The site holds a single arginine, set in a helix among leucines and glutamines. It belongs to a TonB-like protein from Leeuwenhoekiella, the target of an 85-residue minibinder.

Target sequence: MVRNLVLLAFAVWVTGCKDIETKKVSSDTFLKEELKNLNMNEVEEYPSFASCDSIEGQDAVYECFKTELALNFQRQLSAKTIIVESELNDTIWLYLSISDLGDLKIEQTEIPDTIAKQLPQLEAWLKDSLDSLPKIYPAHKRGIPVKTMFKMPIVIQVE

Starting binder: DDDSYDPFELEMKIRFKKSDDSPLTFFYFEFEFKDDNGNKLKVKLELDKEKGEVTIEYEDDNDKDISENFKEFIEKLAEKFKELL

This is the structural model for those sequences.
């Protein structure tokens, strides 16, 4: 938008329109098209914590990341006093995002009514638990940091 | 909407005793690990704070060539679970 405005002393233009934008994009567009043709459309580096740096293989690094995240939730929830009055055995779902800057966020939760009634603070506790996470190295695609989105099940059991 | 979220192939279970207002004493993870040799290994981890025990079980090596990246991952995982005892 802004890049189109200044070049056109020619009045009809004001709009900075089609020909100029097409021309400005052509070389970058061509490079991006070549990258797509190299089958590099998936992330090449998964999100990770520094504690996972010594592990070889991106699949193993990703499992380390998932395990560390789950351990953080467990660690934070185990510090809470939890009292329930009836048996629970159901699954909640967390919908998470990691920005291209490594910021982790719970975008949405799916908490069944059976759990929500007995653990009304659960969502708030899960969101607060993210504050204790170490810095996240974001996912990368061709060396470029990218946003990623993940969903995580947590089974809540009370016997 | 759900298709845009990658599934965590990790199941975390949080267990409470119905009449207990104590913190959690038992923790369980189960997930599948794909090693560099293409083996899909189900891994089960249990933490029991009352016993002071961490147990890691996986399909073992009789018929499989388990790669070094899996062994390294398990060693790191065991270290992390020790911190919870």
């Amino acid at each position: 938008m802004v890049r189109n405005l200044v070049l056109l002393a020619f009045a009809v233009w004001v709009t900075g329109c089609k020909d100029i934008e097409t021309k400005k994009v052509s070389s970058d567009t061509f490079l991006k098209e070549e990258l797509k043709n190299l089958n590099m459309n998936e992330v090449e580096e998964y999100p990770s914590f520094a504690s996972c740096d010594s592990i070889e293989g991106q699949d193993a690094v990703y499992e380390c990341f998932k395990t560390e995240l789950a351990l953080n939730f467990q660690r934070q929830l185990s510090a809470k006093t939890i009292i329930v009055e009836s048996e629970l055995n159901d699954t909640i779902w967390l919908y998470l995002s990691i920005s291209d800057l490594g910021d982790l966020k719970i975008e949405q939760t799916e908490i069944p009514d059976t759990i929500a009634k007995q653990l009304p603070q659960l969502e708030a506790w899960l969101k607060d638990s993210l504050d204790s996470l170490p810095k996240i190295y974001p996912a990368h695609k061709r060396g470029i940091p990218v946003k990623t989105m993940f969903k995580m099940p947590i089974v809540i059991q009370v016997e | 909407d759900d298709d845009s979220y990658d599934p965590f192939e990790l199941e975390m279970k949080i267990r409470f005793k119905k009449s207990d207002d104590s913190p959690l004493t038992f923790f369980y993870f189960e997930f599948e690990f794909k090693d560099d040799n293409g083996n899909k290994l189900k891994v089960k981890l249990e933490l029991d704070k009352e016993k002071g025990e961490v147990t890691i079980e996986y399909e073992d090596d009789n018929d499989k060539d388990i790669s070094e990246n899996f062994k390294e991952f398990i060693e790191k995982l065991a270290e992390k679970f020790k911190e919870l005892l």

Every verdict on binding comes from a prediction of the interface, so structures and outcomes alike are computed, not measured. Each mutant is compared with the parent, meaning the best design up to that point.

## Mutant 1: F16L

With F16L in place, the binder is predicted to outperform the starting design, which has no reliable placement on the target. L16, in the binder's first strand, forms backbone hydrogen bonds with target Q157 and E159 and rests against V158. A leucine may fit beside this target strand more easily than a bulky ring, letting the two backbones pair, although there are no earlier contacts to compare. This mutant becomes the parent.

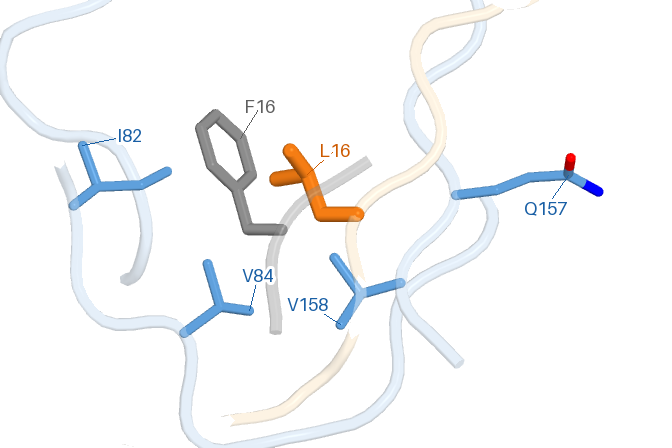
F16L with the old binder laid onto the new pose, showing the old side chain in gray, the new one in orange, and target I82, V84, Q157 and V158 in blue. Here and below, any dashes link polar atoms that lie close in one sampled model; some don't hold up in repeat predictions, and the text doesn't count them.

## Mutant 2: F27N

Relative to the parent, F27N weakens the predicted association with the target. F27, in the binder's second strand, lies against target Q74, L77 and S78, whereas the mutant cannot be placed with confidence. A small polar amide probably cannot cover this stretch of helix as the ring does. F27 stays.

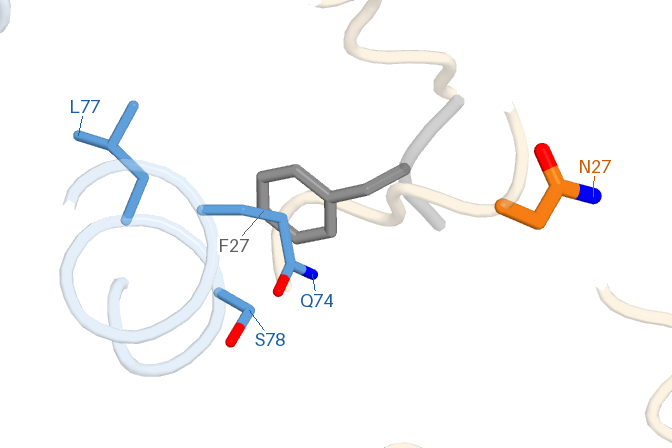
F27N beside target Q74, L77 and S78.

## Mutant 3: S22K

With S22K installed, the design is expected to prove a superior binder. In the parent, loop residue S22 shares a backbone hydrogen bond with target I82, while K22 only grazes I82 and I83. The pose shifts: binder L24 takes over the bond to I82, and binder P23 settles against target T81 and I83. Binder E11, F27 and E59 lose their respective contacts with target V155, Q74 and L5.

The benefit seems to come from the reseated loop more than from anything the lysine touches. S22K is carried forward.

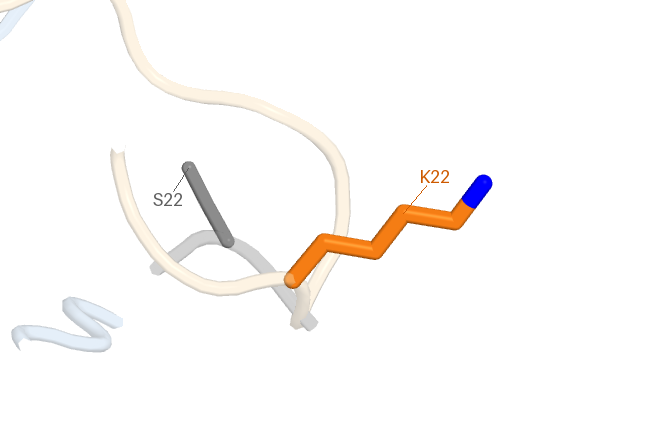
S22K with the old binder laid onto the new pose and no target residue close enough to draw.

## Mutant 4: F73Y

With F73Y in its helix, the binder is predicted to underperform the parent. Binder F73 sits against target C52, C64, T67 and E68. The tyrosine keeps C64 and T67, trades C52 for I55 and hydrogen-bonds to E68. Elsewhere, binder S19 gains a backbone bond with target V84, but binder P23, L77 and L84 part from target I83, E68 and S78, respectively. Accommodating a hydroxyl may cost more in packing than its hydrogen bond returns. The change is dropped.

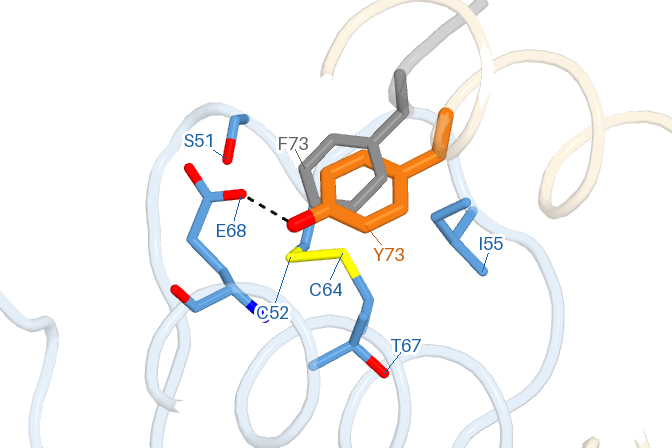
F73Y among target C52, I55, C64, T67 and E68.

## Mutant 5: Y5W

Compared with the parent, Y5W weakens the modelled association. Y5, in the binder's N-terminal loop, nestles against target Y95, M149, F150 and K151. Tryptophan keeps these neighbors and also reaches L96 and E107, while binder D36 loses its packing and hydrogen bond with target D59. The larger ring touches more of the target but perhaps fits less comfortably; the local contacts alone do not explain the result. Y5 is retained.

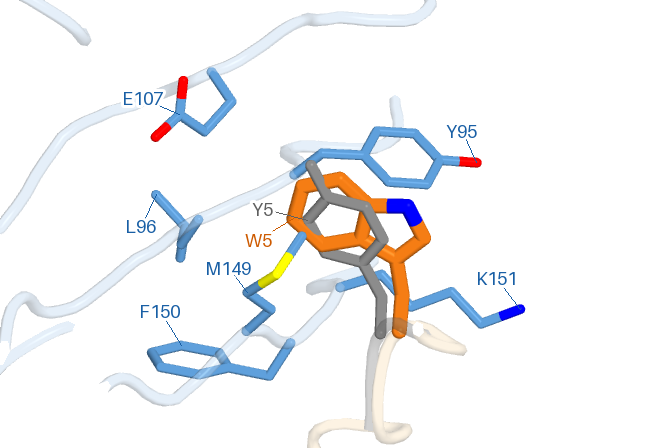
Y5W with target Y95, L96, E107, M149, F150 and K151.

## Mutant 6: L84V

With L84V installed, the design is expected to be an inferior binder. L84, near the end of the binder's helix, touches target R75, S78 and A79, and valine no longer reaches S78. Binder D2 gains a hydrogen bond to target Y95, but binder P23 leaves target I83, and binder D36 leaves target G57 and D59. Valine is shorter than leucine and less suited to a helix, and either could matter here. The parent keeps L84.

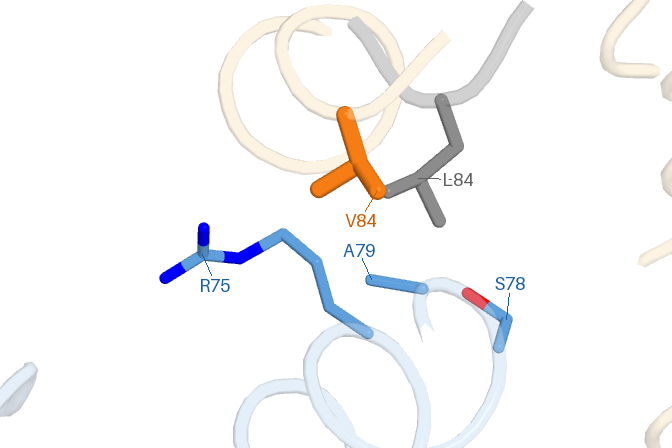
L84V next to target R75, S78 and A79.

## Mutant 7: K80H

With K80H in place, the binder is predicted to fall far short of the parent. K80, in the binder's helix, lies along target R75, and with histidine there no dependable pose emerges. A flexible chain can plausibly adapt to the arginine, even at the price of like charges, where a short, rigid ring cannot. The change is discarded.

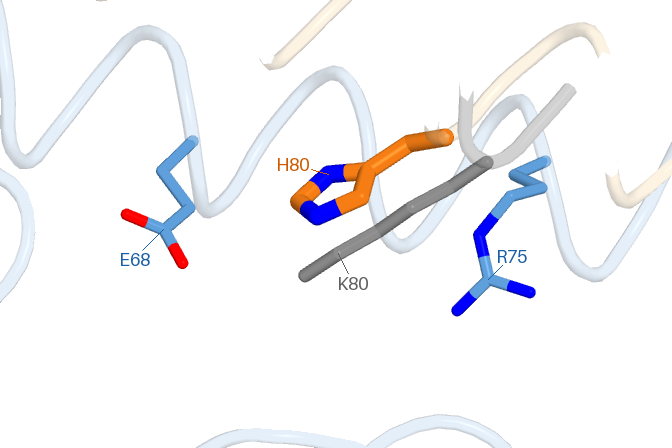
K80H laid onto the parent's pose, with target E68 and R75.

## Mutant 8: F33G and K80Q

Relative to the parent, F33G and K80Q together greatly strengthen the predicted association. F33, in a binder loop, touches target A60 and E63, whereas glycine makes no lasting contact. Binder Q80 still lies along target R75 and now hydrogen-bonds to it. Farther off, binder K18 comes against target E87 and E159, forming a salt bridge with E87. Binder L10 loses target T67, and binder D36 loses target G57 and D59.

Glutamine plausibly suits the arginine because it stays flexible while replacing a positive charge with a hydrogen-bond acceptor. Glycine may also let the binder settle differently. Neither change is tested alone, so the credit belongs to the pair, and both pass into the new parent.

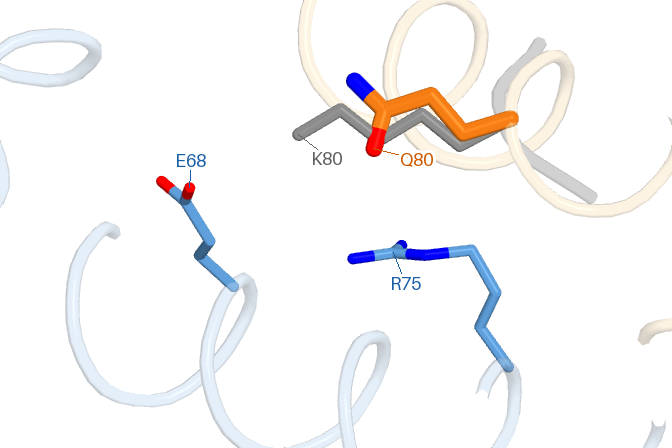
K80Q beside target E68 and R75.

## Mutant 9: F73I

With F73I installed, the design is expected to prove a roughly equivalent binder. Binder F73 now rests on target C64 and T67, and isoleucine rests on I55 and C64. Binder E11 picks up target V155 as binder M12 lets go of target M152. Taken with F73Y, this suggests that the position prefers a nonpolar side chain but does not need a ring. The parent is unchanged.

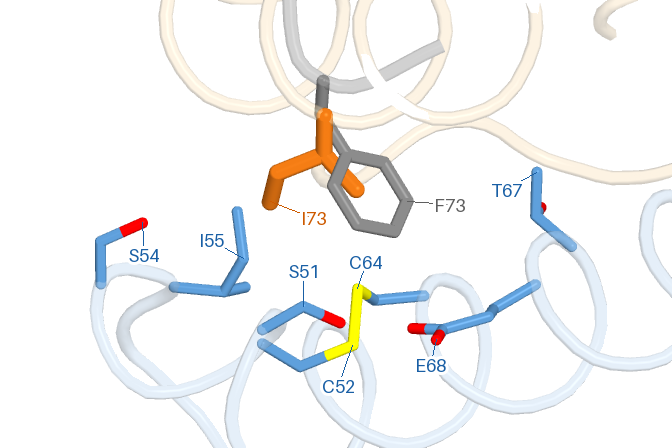
F73I among target C52, I55, C64, T67 and E68.

## Mutant 10: F27W

With F27W in place, the binder is computed to underperform the parent by a wide margin. Binder F27 lies against target S78 and I82 in this parent, and the tryptophan mutant has no convincing placement. Since asparagine also loses the pose, the position appears to need both hydrophobicity and a size near that of phenylalanine. F27 again stays.

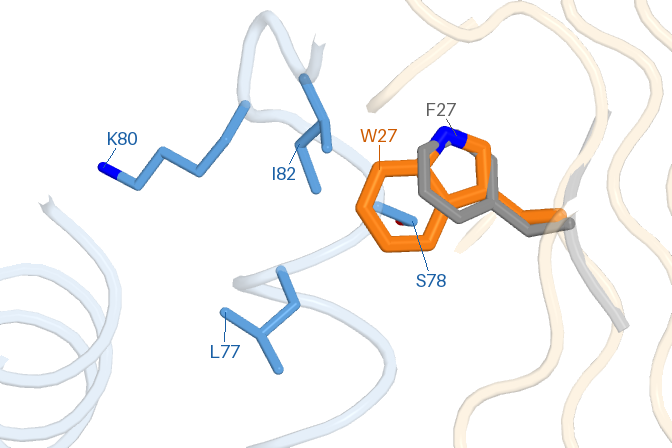
F27W laid onto the parent's pose, with target L77, S78, K80 and I82.

## Mutant 11: D3K

Against the parent, D3K sharply weakens the predicted association. Neither side chain makes steady contact with the target from this spot in the binder's N-terminal loop, yet the pose moves. Binder E11, F27 and F29 gain contacts with target V155, Q74 and T67, respectively. Lost are the salt bridge from binder R15 to target E159, the hydrogen bond from binder S19 to target V84, and the contact of F27 with target I82. The contacts do not show why reversing this charge moves the binder. D3 is kept.

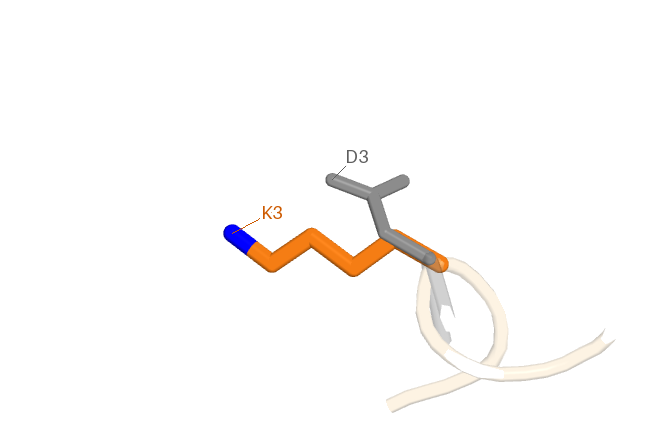
D3K, with no target residue near enough to draw.

## Mutant 12: E11M

With E11M installed, the design is expected to be a far poorer binder. E11, in the binder's first strand, has no persistent partner, while methionine leans on target V155. The binder shifts, bringing its L10, D21 and F29 against target T67, I83 and A70, respectively. Meanwhile binder S19 and L24 lose their hydrogen bonds to target V84 and I82, and binder P23 leaves target T81. The added hydrophobic contact seems a poor trade for the hold on that target loop. The change is not kept.

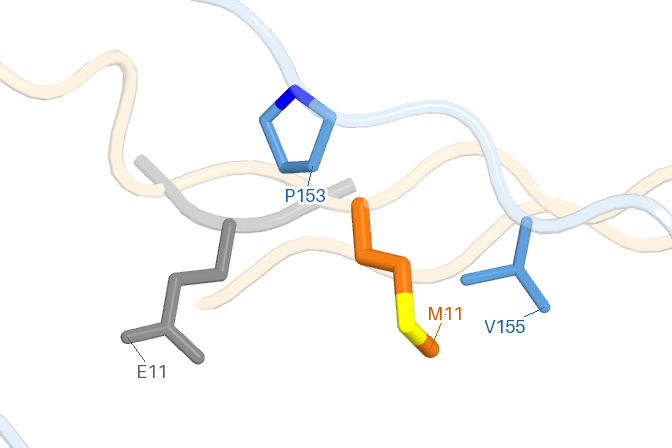
E11M with the old binder laid onto the new pose, near target P153 and V155.

## Mutant 13: K22S

With K22S restoring the original serine, the binder is predicted to trail the parent badly. Binder K22 only brushes target I82 and I83, yet the mutant has no reliable pose. Serine does support a pose in mutant 1, before F33G and K80Q, so its cost appears to depend on the rest of the binder. Lysine is favored in both comparisons, perhaps through the shape of the loop, and it stays.

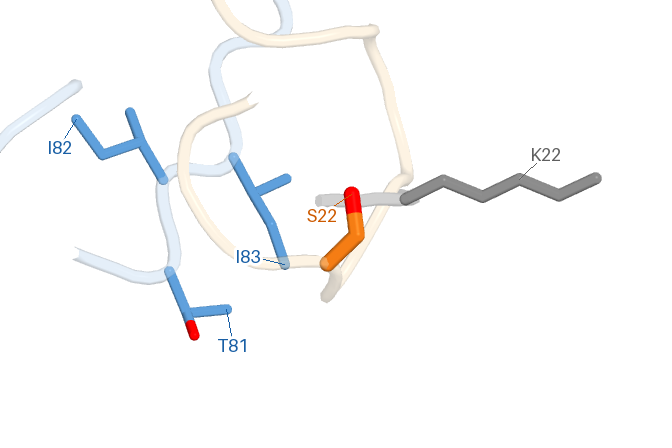
K22S laid onto the parent's pose, with target T81, I82 and I83.

## Mutant 14: K13W

Relative to the parent, K13W greatly weakens the computed association. Both side chains lie over target V155 and Q157 from the binder's first strand, but the pose changes. Binder L10 gains target T67, and binder R15 hydrogen-bonds to target Q157. The backbone of binder E30 loses its bond to target Q74, and binder F70 and I74 come away from target I55 and T67, respectively. The bulky ring may tilt the binder at the expense of its helix contacts. K13 remains.

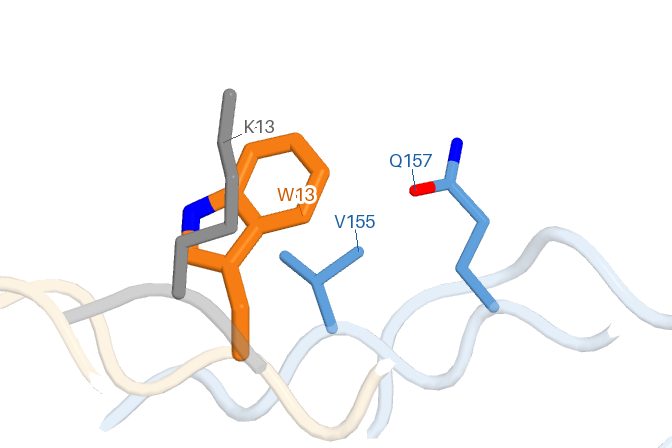
K13W with the old binder laid onto the new pose, beside target V155 and Q157.

## Mutant 15: D21P

With D21P installed, the design is predicted to prove a much weaker binder. D21, in the binder loop that follows the first strand, sits near the like charge of target E85. Proline removes that charge, but the mutant cannot be placed with any confidence. Proline also restricts the backbone and lacks an amide hydrogen, which may distort the loop between the hydrogen bonds made by binder S19 and L24. The change is dropped.

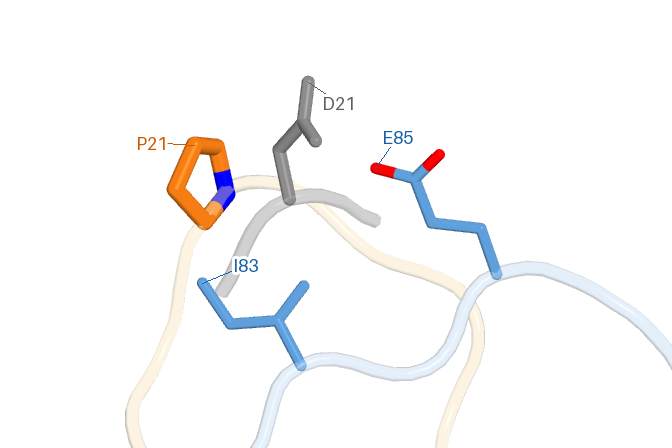
D21P laid onto the parent's pose, with target I83 and E85.

## The design and its interface

The best design is mutant 8, which carries F16L, S22K, F33G and K80Q. It has a confidently modelled interface and is predicted to bind far better than the start.

Final binder: DDDSYDPFELEMKIRLKKSDDKPLTFFYFEFEGKDDNGNKLKVKLELDKEKGEVTIEYEDDNDKDISENFKEFIEKLAEQFKELL

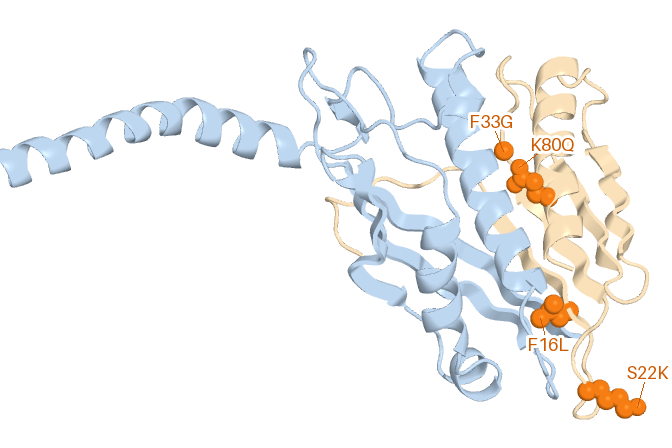
The whole final complex, with the target in pale blue, the binder in pale orange and the side chains that differ from the start as orange spheres.

The predictions favor a binder that pairs with the target's backbone. Binder M12, I14 and L16 run along target V155 to E159, with leucine preferred to phenylalanine at 16. Binder D6 and F8 extend the pairing to target M149 and K151, and binder S19 and L24 hold the target loop at V84 and I82. Binder R15 and K18 add salt bridges to target E159 and E87. Of these positions only 16 is varied, so the roles of the rest are inferred from modelled contacts.

Against the target's helices, the predictions favor well-fitted hydrophobic side chains: phenylalanine at binder position 27, phenylalanine or isoleucine at 73, and leucine at 84. Facing target R75 they favor glutamine at 80, in combination with glycine at 33. They also prefer binder D3 and K22, although these make little or no contact.

The changes they disfavor are tryptophan at binder positions 5, 13 or 27, asparagine at 27, tyrosine at 73, histidine at 80, valine at 84, methionine at 11 and proline at 21. On this target, an extra local contact tends not to improve predicted binding when it comes at the cost of contacts with the target's loop or helices.